# Editing a minibinder against a TlpA family reductase

The starting design is a 72-residue helical minibinder that sits against a TlpA family protein disulfide reductase from Burkholderiales.

Target sequence: MSESRRRLLQAGLGSLLLPAGPQVQAAPATPPRPEPLARGERVHWPQQPLALLDGSLLDLQALRDQAVVLVFWASYCPFCRRHNPNVQALHRAAAGKPLRVLTASFDRPEAARAYLRQNQYDFPVTLEAKRLAPLFSTRDVLPLTVVVDRGGRLREVIPGEMFAEDVAELIRHADRPA

Starting design: MTEEQKEYLELFKKYEKLYNRREKEARERPGSKSLKALKKELKELKEELAEKQKDEEFREEVNKIYKEVEKE

Co-folded model of the target and the binder:
Amino acid sequence: MSESRRRLLQAGLGSLLLPAGPQVQAAPATPPRPEPLARGERVHWPQQPLALLDGSLLDLQALRDQAVVLVFWASYCPFCRRHNPNVQALHRAAAGKPLRVLTASFDRPEAARAYLRQNQYDFPVTLEAKRLAPLFSTRDVLPLTVVVDRGGRLREVIPGEMFAEDVAELIRHADRPA
Amino acid sequence: MTEEQKEYLELFKKYEKLYNRREKEARERPGSKSLKALKKELKELKEELAEKQKDEEFREEVNKIYKEVEKE
């Protein structure tokens, strides 16, 4: 049980209160929603390696002493289209440093491949955005930028478009040892 | 178009105008107080936009509508 349970996301219903009559409270309306990680908590990546769009596998569980900048996007999202050149620049700047750019697209494979080709992006892409996004946010906002530090702890969850200079500054997480 | 979609698209247009103004200010007067004020206002509008994005389907629908309106 997470120590950081948020009261606002309680799935259970309040008490069933009826005067003198039977309780008229339906069974709990929805199953409990997973609570996203809080800043500072250790990220527990999926055990199986992520399939990337280029056919390779990425084992996030095996990463050691590498920060991860994870960006969620979709090709139909105008904020993402404007944001992604900055993500590409960060990916290039991270070469040889202990920071890895990873992205997760909500697109179907064909749309994601076409988008990458049209824009000549070579940042890594997984199509498992629906599985990954709930780990970090209950909000369905794109783009979403998640930063995990070199020790595997969640440092940033940034909903919506970031300015170019703020994306570039994420490189600083390469300089903070575990 | 639903009323929620209309509200979202009006806010989106307001955000885009302010974003473009911020981009110009950043080029011409980096570090200015007016740039800091623009960034703060954009952050607030971004939060409003985020609150109106209910799910993936809503997001896809408004983006399609926005593309059609933008052509006009």

Binder helices 1 and 2 lie against the target's Phe79 and Phe163, while helix 3 reaches its Tyr76 and Asp140 loops. All structures here are modelled, so every binding effect is a prediction, not a measurement. Each round edits the working design, the best so far, and is compared with it.

## Round 1

Are E16Y and K39M likely to reinforce the interaction with the target? No, they likely undermine it.

Binder Glu16, in helix 1, forms a salt bridge with target Arg82, and binder Lys39, in helix 2, rests on target Phe163. Both replacements are neutral, so losing the charge pair may matter, but the variant's placement is too uncertain to tell.

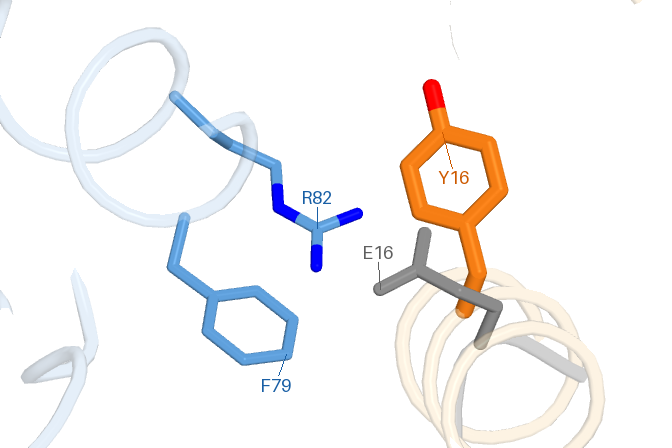
E16Y near target Phe79 and Arg82, with the old side chain gray, the new one orange and target residues blue. Each close-up shows one of several predicted models, with close polar atoms joined by dashes; only those that persist from model to model count as bonds in the text.

## Round 2

What binding outcome is predicted for A50K with R59K? Greatly impaired binding.

Binder Ala50 touches target Val141, while binder Arg59 grips target Asp140 by both side chain and backbone. Lysine brings charge to a nonpolar contact at 50 and offers fewer hydrogen-bond donors at 59. Either could explain why no reliable pose emerges.

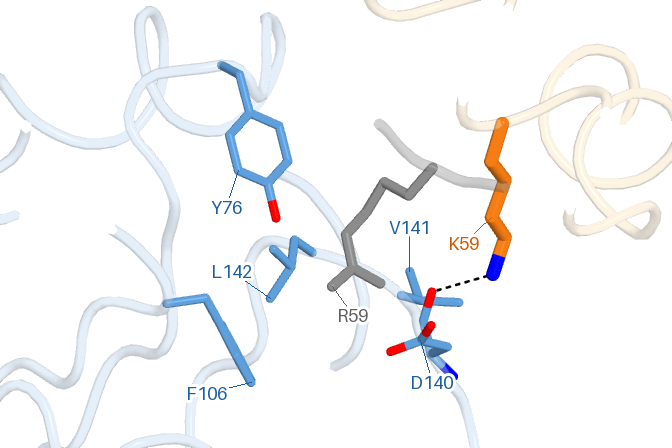
R59K with target Tyr76, Phe106, Asp140, Val141 and Leu142.

## Round 3

Is it true that F12Q with N63I would outperform the working design? No, its predicted binding falls far short.

The ring of binder Phe12 covers target Pro78 and Phe79, and binder Asn63 leans on target Tyr76. Glutamine is probably a poor substitute on that nonpolar patch, although the model cannot place this variant with confidence and isoleucine may share the blame.

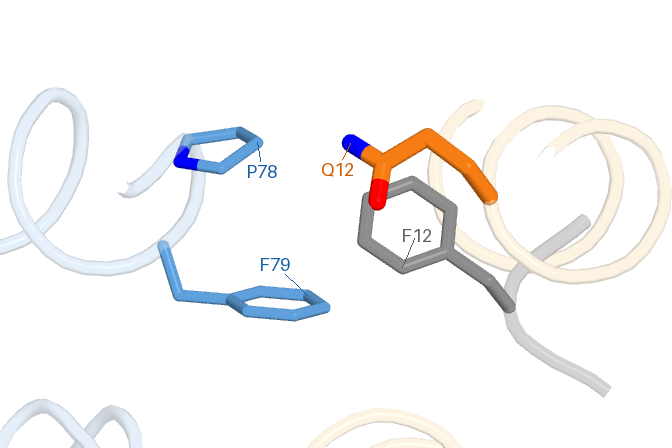
F12Q beside target Pro78 and Phe79.

## Round 4

Should Y19R and E60A strengthen the interaction? No, they are expected to weaken it.

Binder Tyr19 lies against target Arg82, Glu161 and Phe163. Arginine there makes a salt bridge with Glu161, but leaves Phe163 and brings positive charge close to Arg82, a repulsion that may outweigh the gain. Binder Glu60 only grazes target Tyr76, and alanine makes no lasting contact.

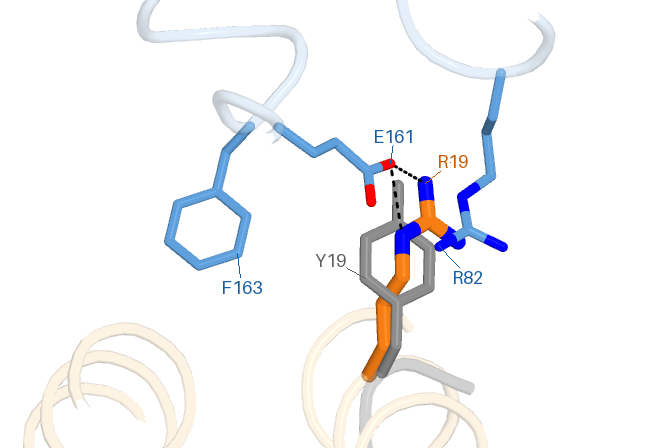
Y19R among target Arg82, Glu161 and Phe163.

## Round 5

How would you characterise predicted binding after Y15L and E47Q? It is severely impaired.

Binder Tyr15 rests on target Phe79, and binder Glu47 pairs with target Arg139. The edits remove an aromatic ring and a negative charge together. With no trustworthy pose for the variant, their effects cannot be separated.

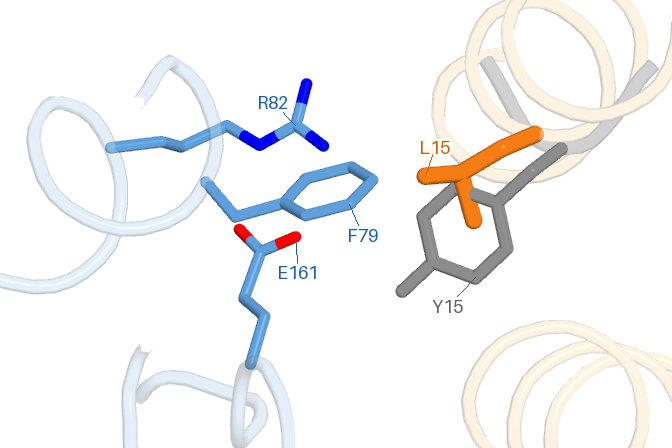
Y15L, laid onto the earlier design's pose, with target Phe79, Arg82 and Glu161.

## Round 6

True or false: would F12Y with R22Y beat the working design? True, it is predicted to bind better.

Binder Tyr12 keeps the ring contact with target Pro78 and Phe79. Binder Tyr22 gives up arginine's salt bridge to target Glu165 but stays on Phe163, where an aromatic partner may fit better. The hydrogen bond to target Glu161 passes from binder Tyr19 to Tyr15, and binder Lys43 reaches Phe163. Both edits carry forward.

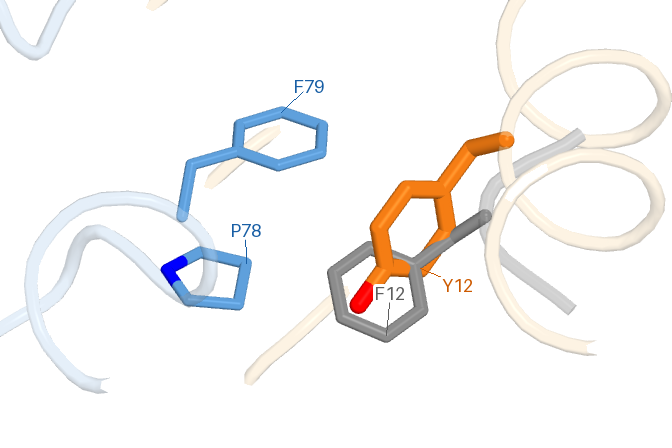
F12Y beside target Pro78 and Phe79.

## Round 7

Are Y15R and K46L likely to reinforce the interface? No, they are likely to undermine it badly.

Binder Tyr15 now links target Phe79 and Glu161, while binder Lys46 lies on target Gly160 and hydrogen-bonds to the Glu161 backbone. Arginine removes the ring, and leucine's side chain cannot make that bond. The variant finds no convincing placement, leaving the cause open.

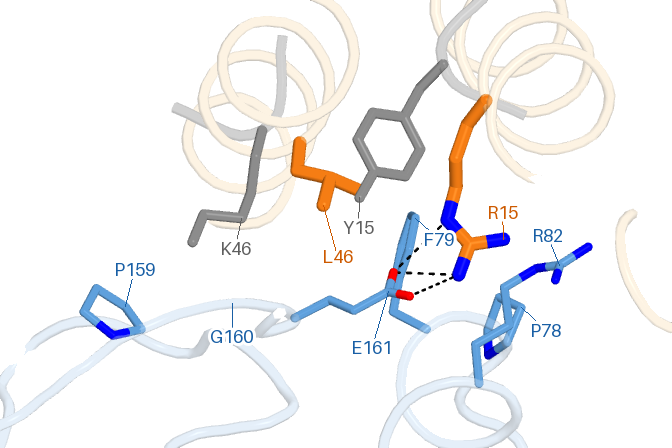
Y15R and K46L with target Pro78, Phe79, Arg82, Pro159, Gly160 and Glu161.

## Round 8

What is the expected outcome of A50L with N63D? Improved binding.

Binder Ala50 reaches only target Val141, whereas leucine extends to Pro159, plausibly filling nonpolar space. Binder Asp63 stays against target Tyr76 and adds a hydrogen bond to it. The gain comes despite binder Glu47 losing its salt bridge to target Arg139. Both edits join the working design.

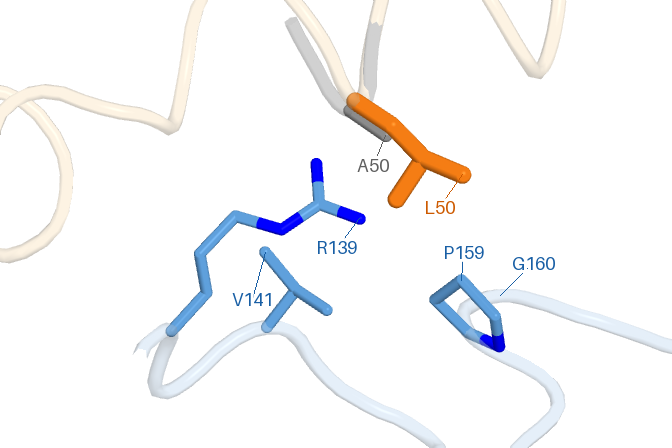
A50L with target Arg139, Val141, Pro159 and Gly160.

## Round 9

Would Y15M with R59H outperform the working design? No, it would underperform by a wide margin in the model.

Binder Met15 still touches target Phe79 but cannot replace tyrosine's hydrogen bond to Glu161. The shorter His59 loses arginine's hold on target Asp140 and just brushes Tyr76. The binder shifts, pulling its Lys46 off target Pro159 and Gly160, which suggests the lost contacts help set its position.

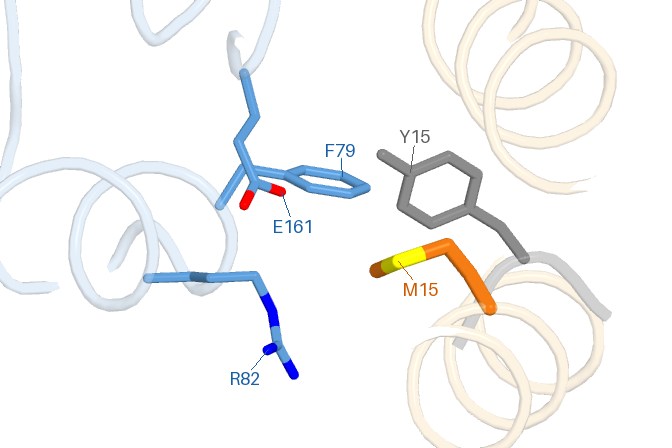
Y15M with target Phe79, Arg82 and Glu161.

## Round 10

Should Y15I and L42A tighten the interaction? No, it is predicted to be much weaker.

Binder Ile15 keeps neither of tyrosine's contacts, with target Phe79 and Glu161. Binder Ala42 still meets target Phe163, but with less surface than leucine, and binder Lys43 leaves that ring. Thinner cover on both phenylalanines is a likely cause.

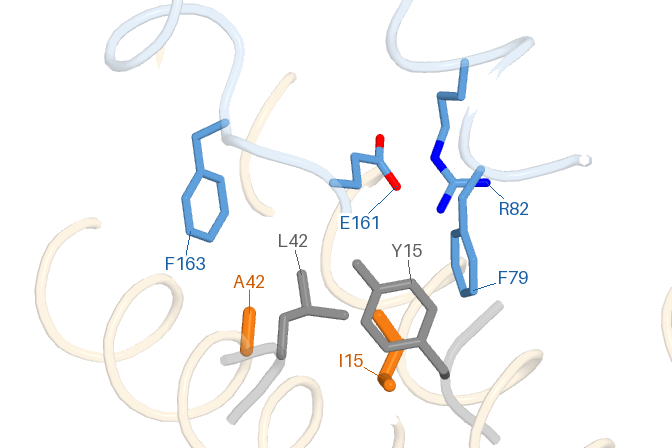
Y15I and L42A with target Phe79, Arg82, Glu161 and Phe163.

## Round 11

How does computed binding respond to K46L with E60K? It improves greatly.

Binder Leu46 trades lysine's hydrogen bonds to the target backbone for contact with Phe79, and stays on Gly160. Binder Lys60 lies against target Tyr76, where glutamate had no stable contact. Binder Leu50 moves from Pro159 to Phe79, and binder Glu47 and Glu51 pair with target Arg139.

A fuller hydrophobic cluster around Phe79 may be the gain, though neither edit is tested alone. The result also points to Y15R as the likelier problem in round 7. Both edits are kept.

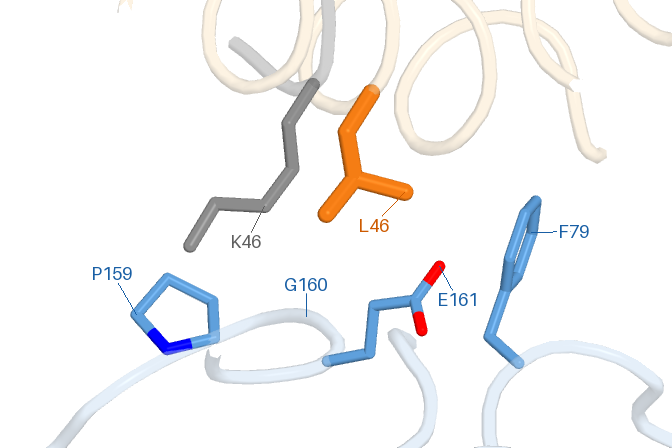
K46L with target Phe79, Pro159, Gly160 and Glu161.

## Round 12

True or false: would L50Y with K60E surpass the working design? False, its predicted binding is far poorer.

Binder Tyr50 keeps target Val141 but loses Phe79, perhaps because its rigid ring fits less well than leucine. Restoring glutamate at binder position 60 removes the contact with target Tyr76, and binder Glu56 and Arg59 leave that residue too.

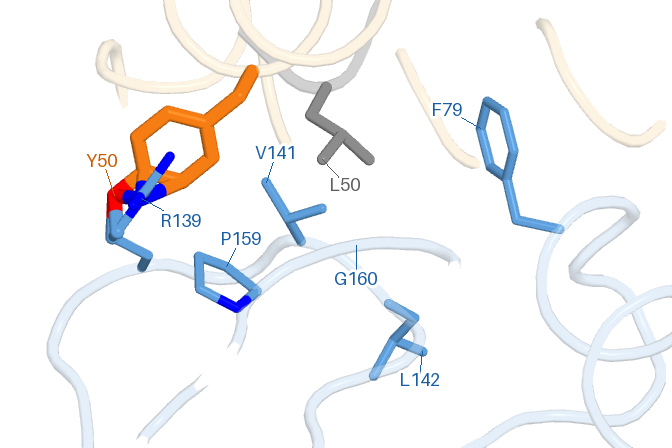
L50Y with target Phe79, Arg139, Val141, Leu142, Pro159 and Gly160.

## Round 13

Are K60V and K67R likely to reinforce the interaction? No, they are likely to weaken it.

Binder Val60 still touches target Tyr76, and binder Arg67, like lysine, holds a positive charge near target Arg81. These contacts explain little. Further off, binder Glu16 loses its salt bridge to target Arg82 and binder Leu50 slips off Phe79.

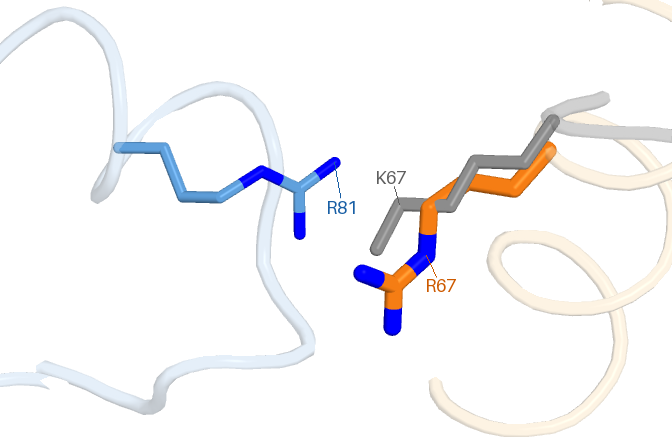
K67R beside target Arg81.

## Round 14

What binding outcome is modelled for E47D with Q53A? Strongly impaired binding.

Binder Asp47 keeps glutamate's charge but seems too short to reach target Arg139, and binder Glu51 loses its bridge there too. Ala53, in a binder loop, gives up glutamine's faint contact with target Phe79. Binder Leu50 also leaves Phe79, so the damage may extend beyond the charge pairs.

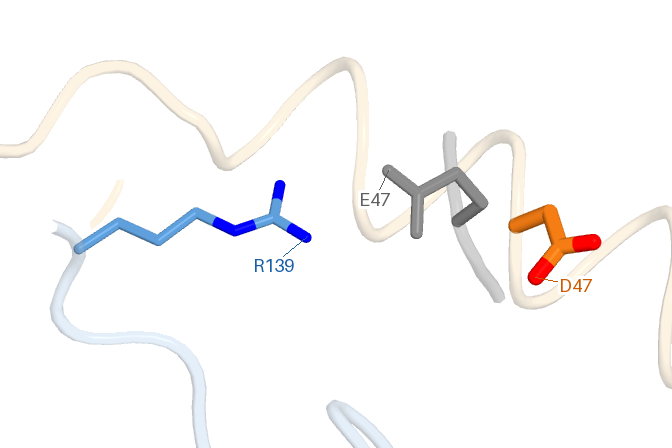
E47D beside target Arg139.

## Round 15

Is it true that Y19L with Y22L would outdo the working design? No, it is expected to bind far less well.

Binder Leu19 stays on target Arg82 and binder Leu22 on Phe163, but Tyr22's hydrogen bond to target Glu165 is gone, as is binder Leu50's contact with Phe79. Nonpolar bulk apparently cannot replace the broad rings and hydroxyls of these tyrosines.

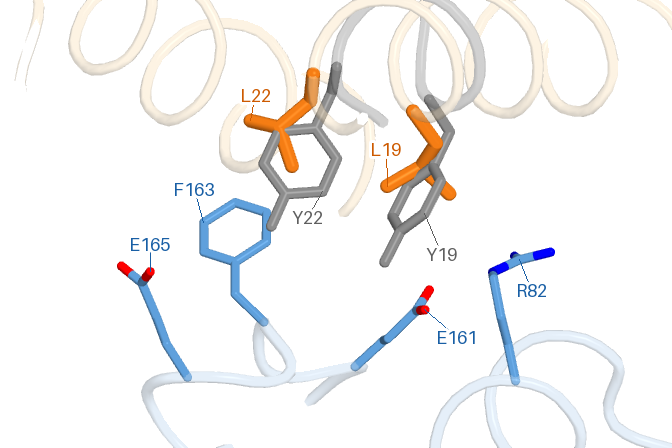
Y19L and Y22L with target Arg82, Glu161, Phe163 and Glu165.

## Round 16

Should Y22D and E51R strengthen the interface? No, they are predicted to weaken it sharply.

Binder Asp22 hardly reaches target Phe163 and lacks tyrosine's bond to Glu165. Binder Arg51 loses glutamate's salt bridge to target Arg139 and finds no other partner. Each new charge matches that of a former partner, which probably discourages contact.

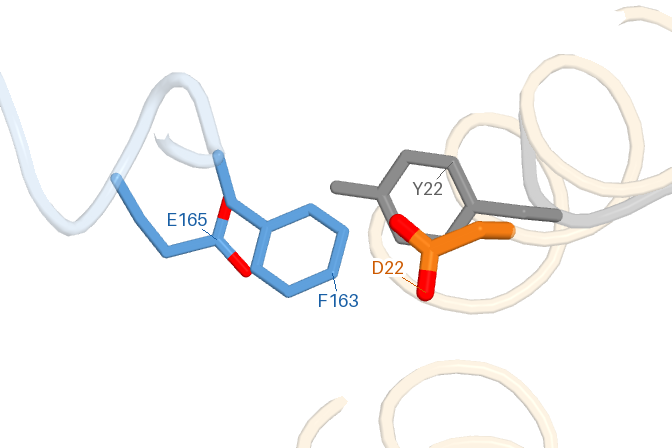
Y22D with target Phe163 and Glu165.

## The resulting design

The best design comes from round 11 and is predicted to bind far better than the start, with a confidently modelled interface. It carries F12Y, R22Y, K46L, A50L, E60K and N63D.

Final sequence: MTEEQKEYLELYKKYEKLYNRYEKEARERPGSKSLKALKKELKELLEELLEKQKDEEFRKEVDKIYKEVEKE

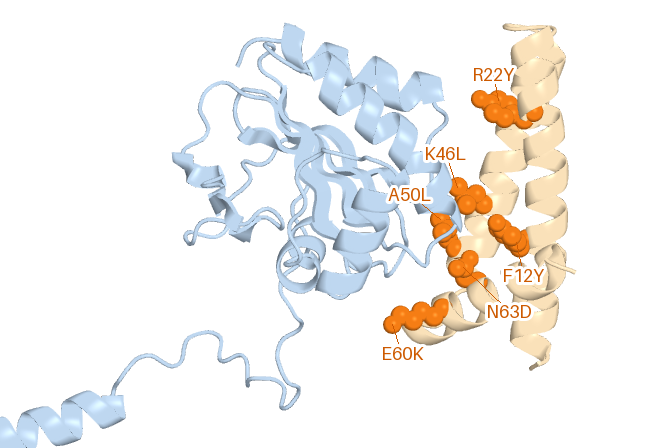
The whole final complex, with the target pale blue, the binder pale orange and side chains that differ from the start as orange spheres.

## What this target wants

Because edits come in pairs, preferences at single positions are inferences. The predictions favor enclosing target Phe79 with aromatic rings at binder positions 12 and 15 and leucines at 46, 49 and 50. Tyr15 also bonds to target Glu161, and every variant replacing it fares far worse. Target Phe163 suits binder Tyr22 and Leu42, flanked by Lys39 and Lys43.

Around these patches, the models favor complementary charges with enough reach: binder Glu16 for target Arg82, Glu47 and Glu51 for Arg139, Arg59 for Asp140, and Asp63 for Arg81. Binder Tyr19 rests on Arg82, while Glu56, Arg59, Lys60 and Asp63 gather around target Tyr76.

The predictions argue against stripping rings from helix 1, putting lysine or tyrosine at binder position 50, shortening Glu47 or Arg59, and introducing like charges opposite the target's Arg82, Arg139 or Glu165.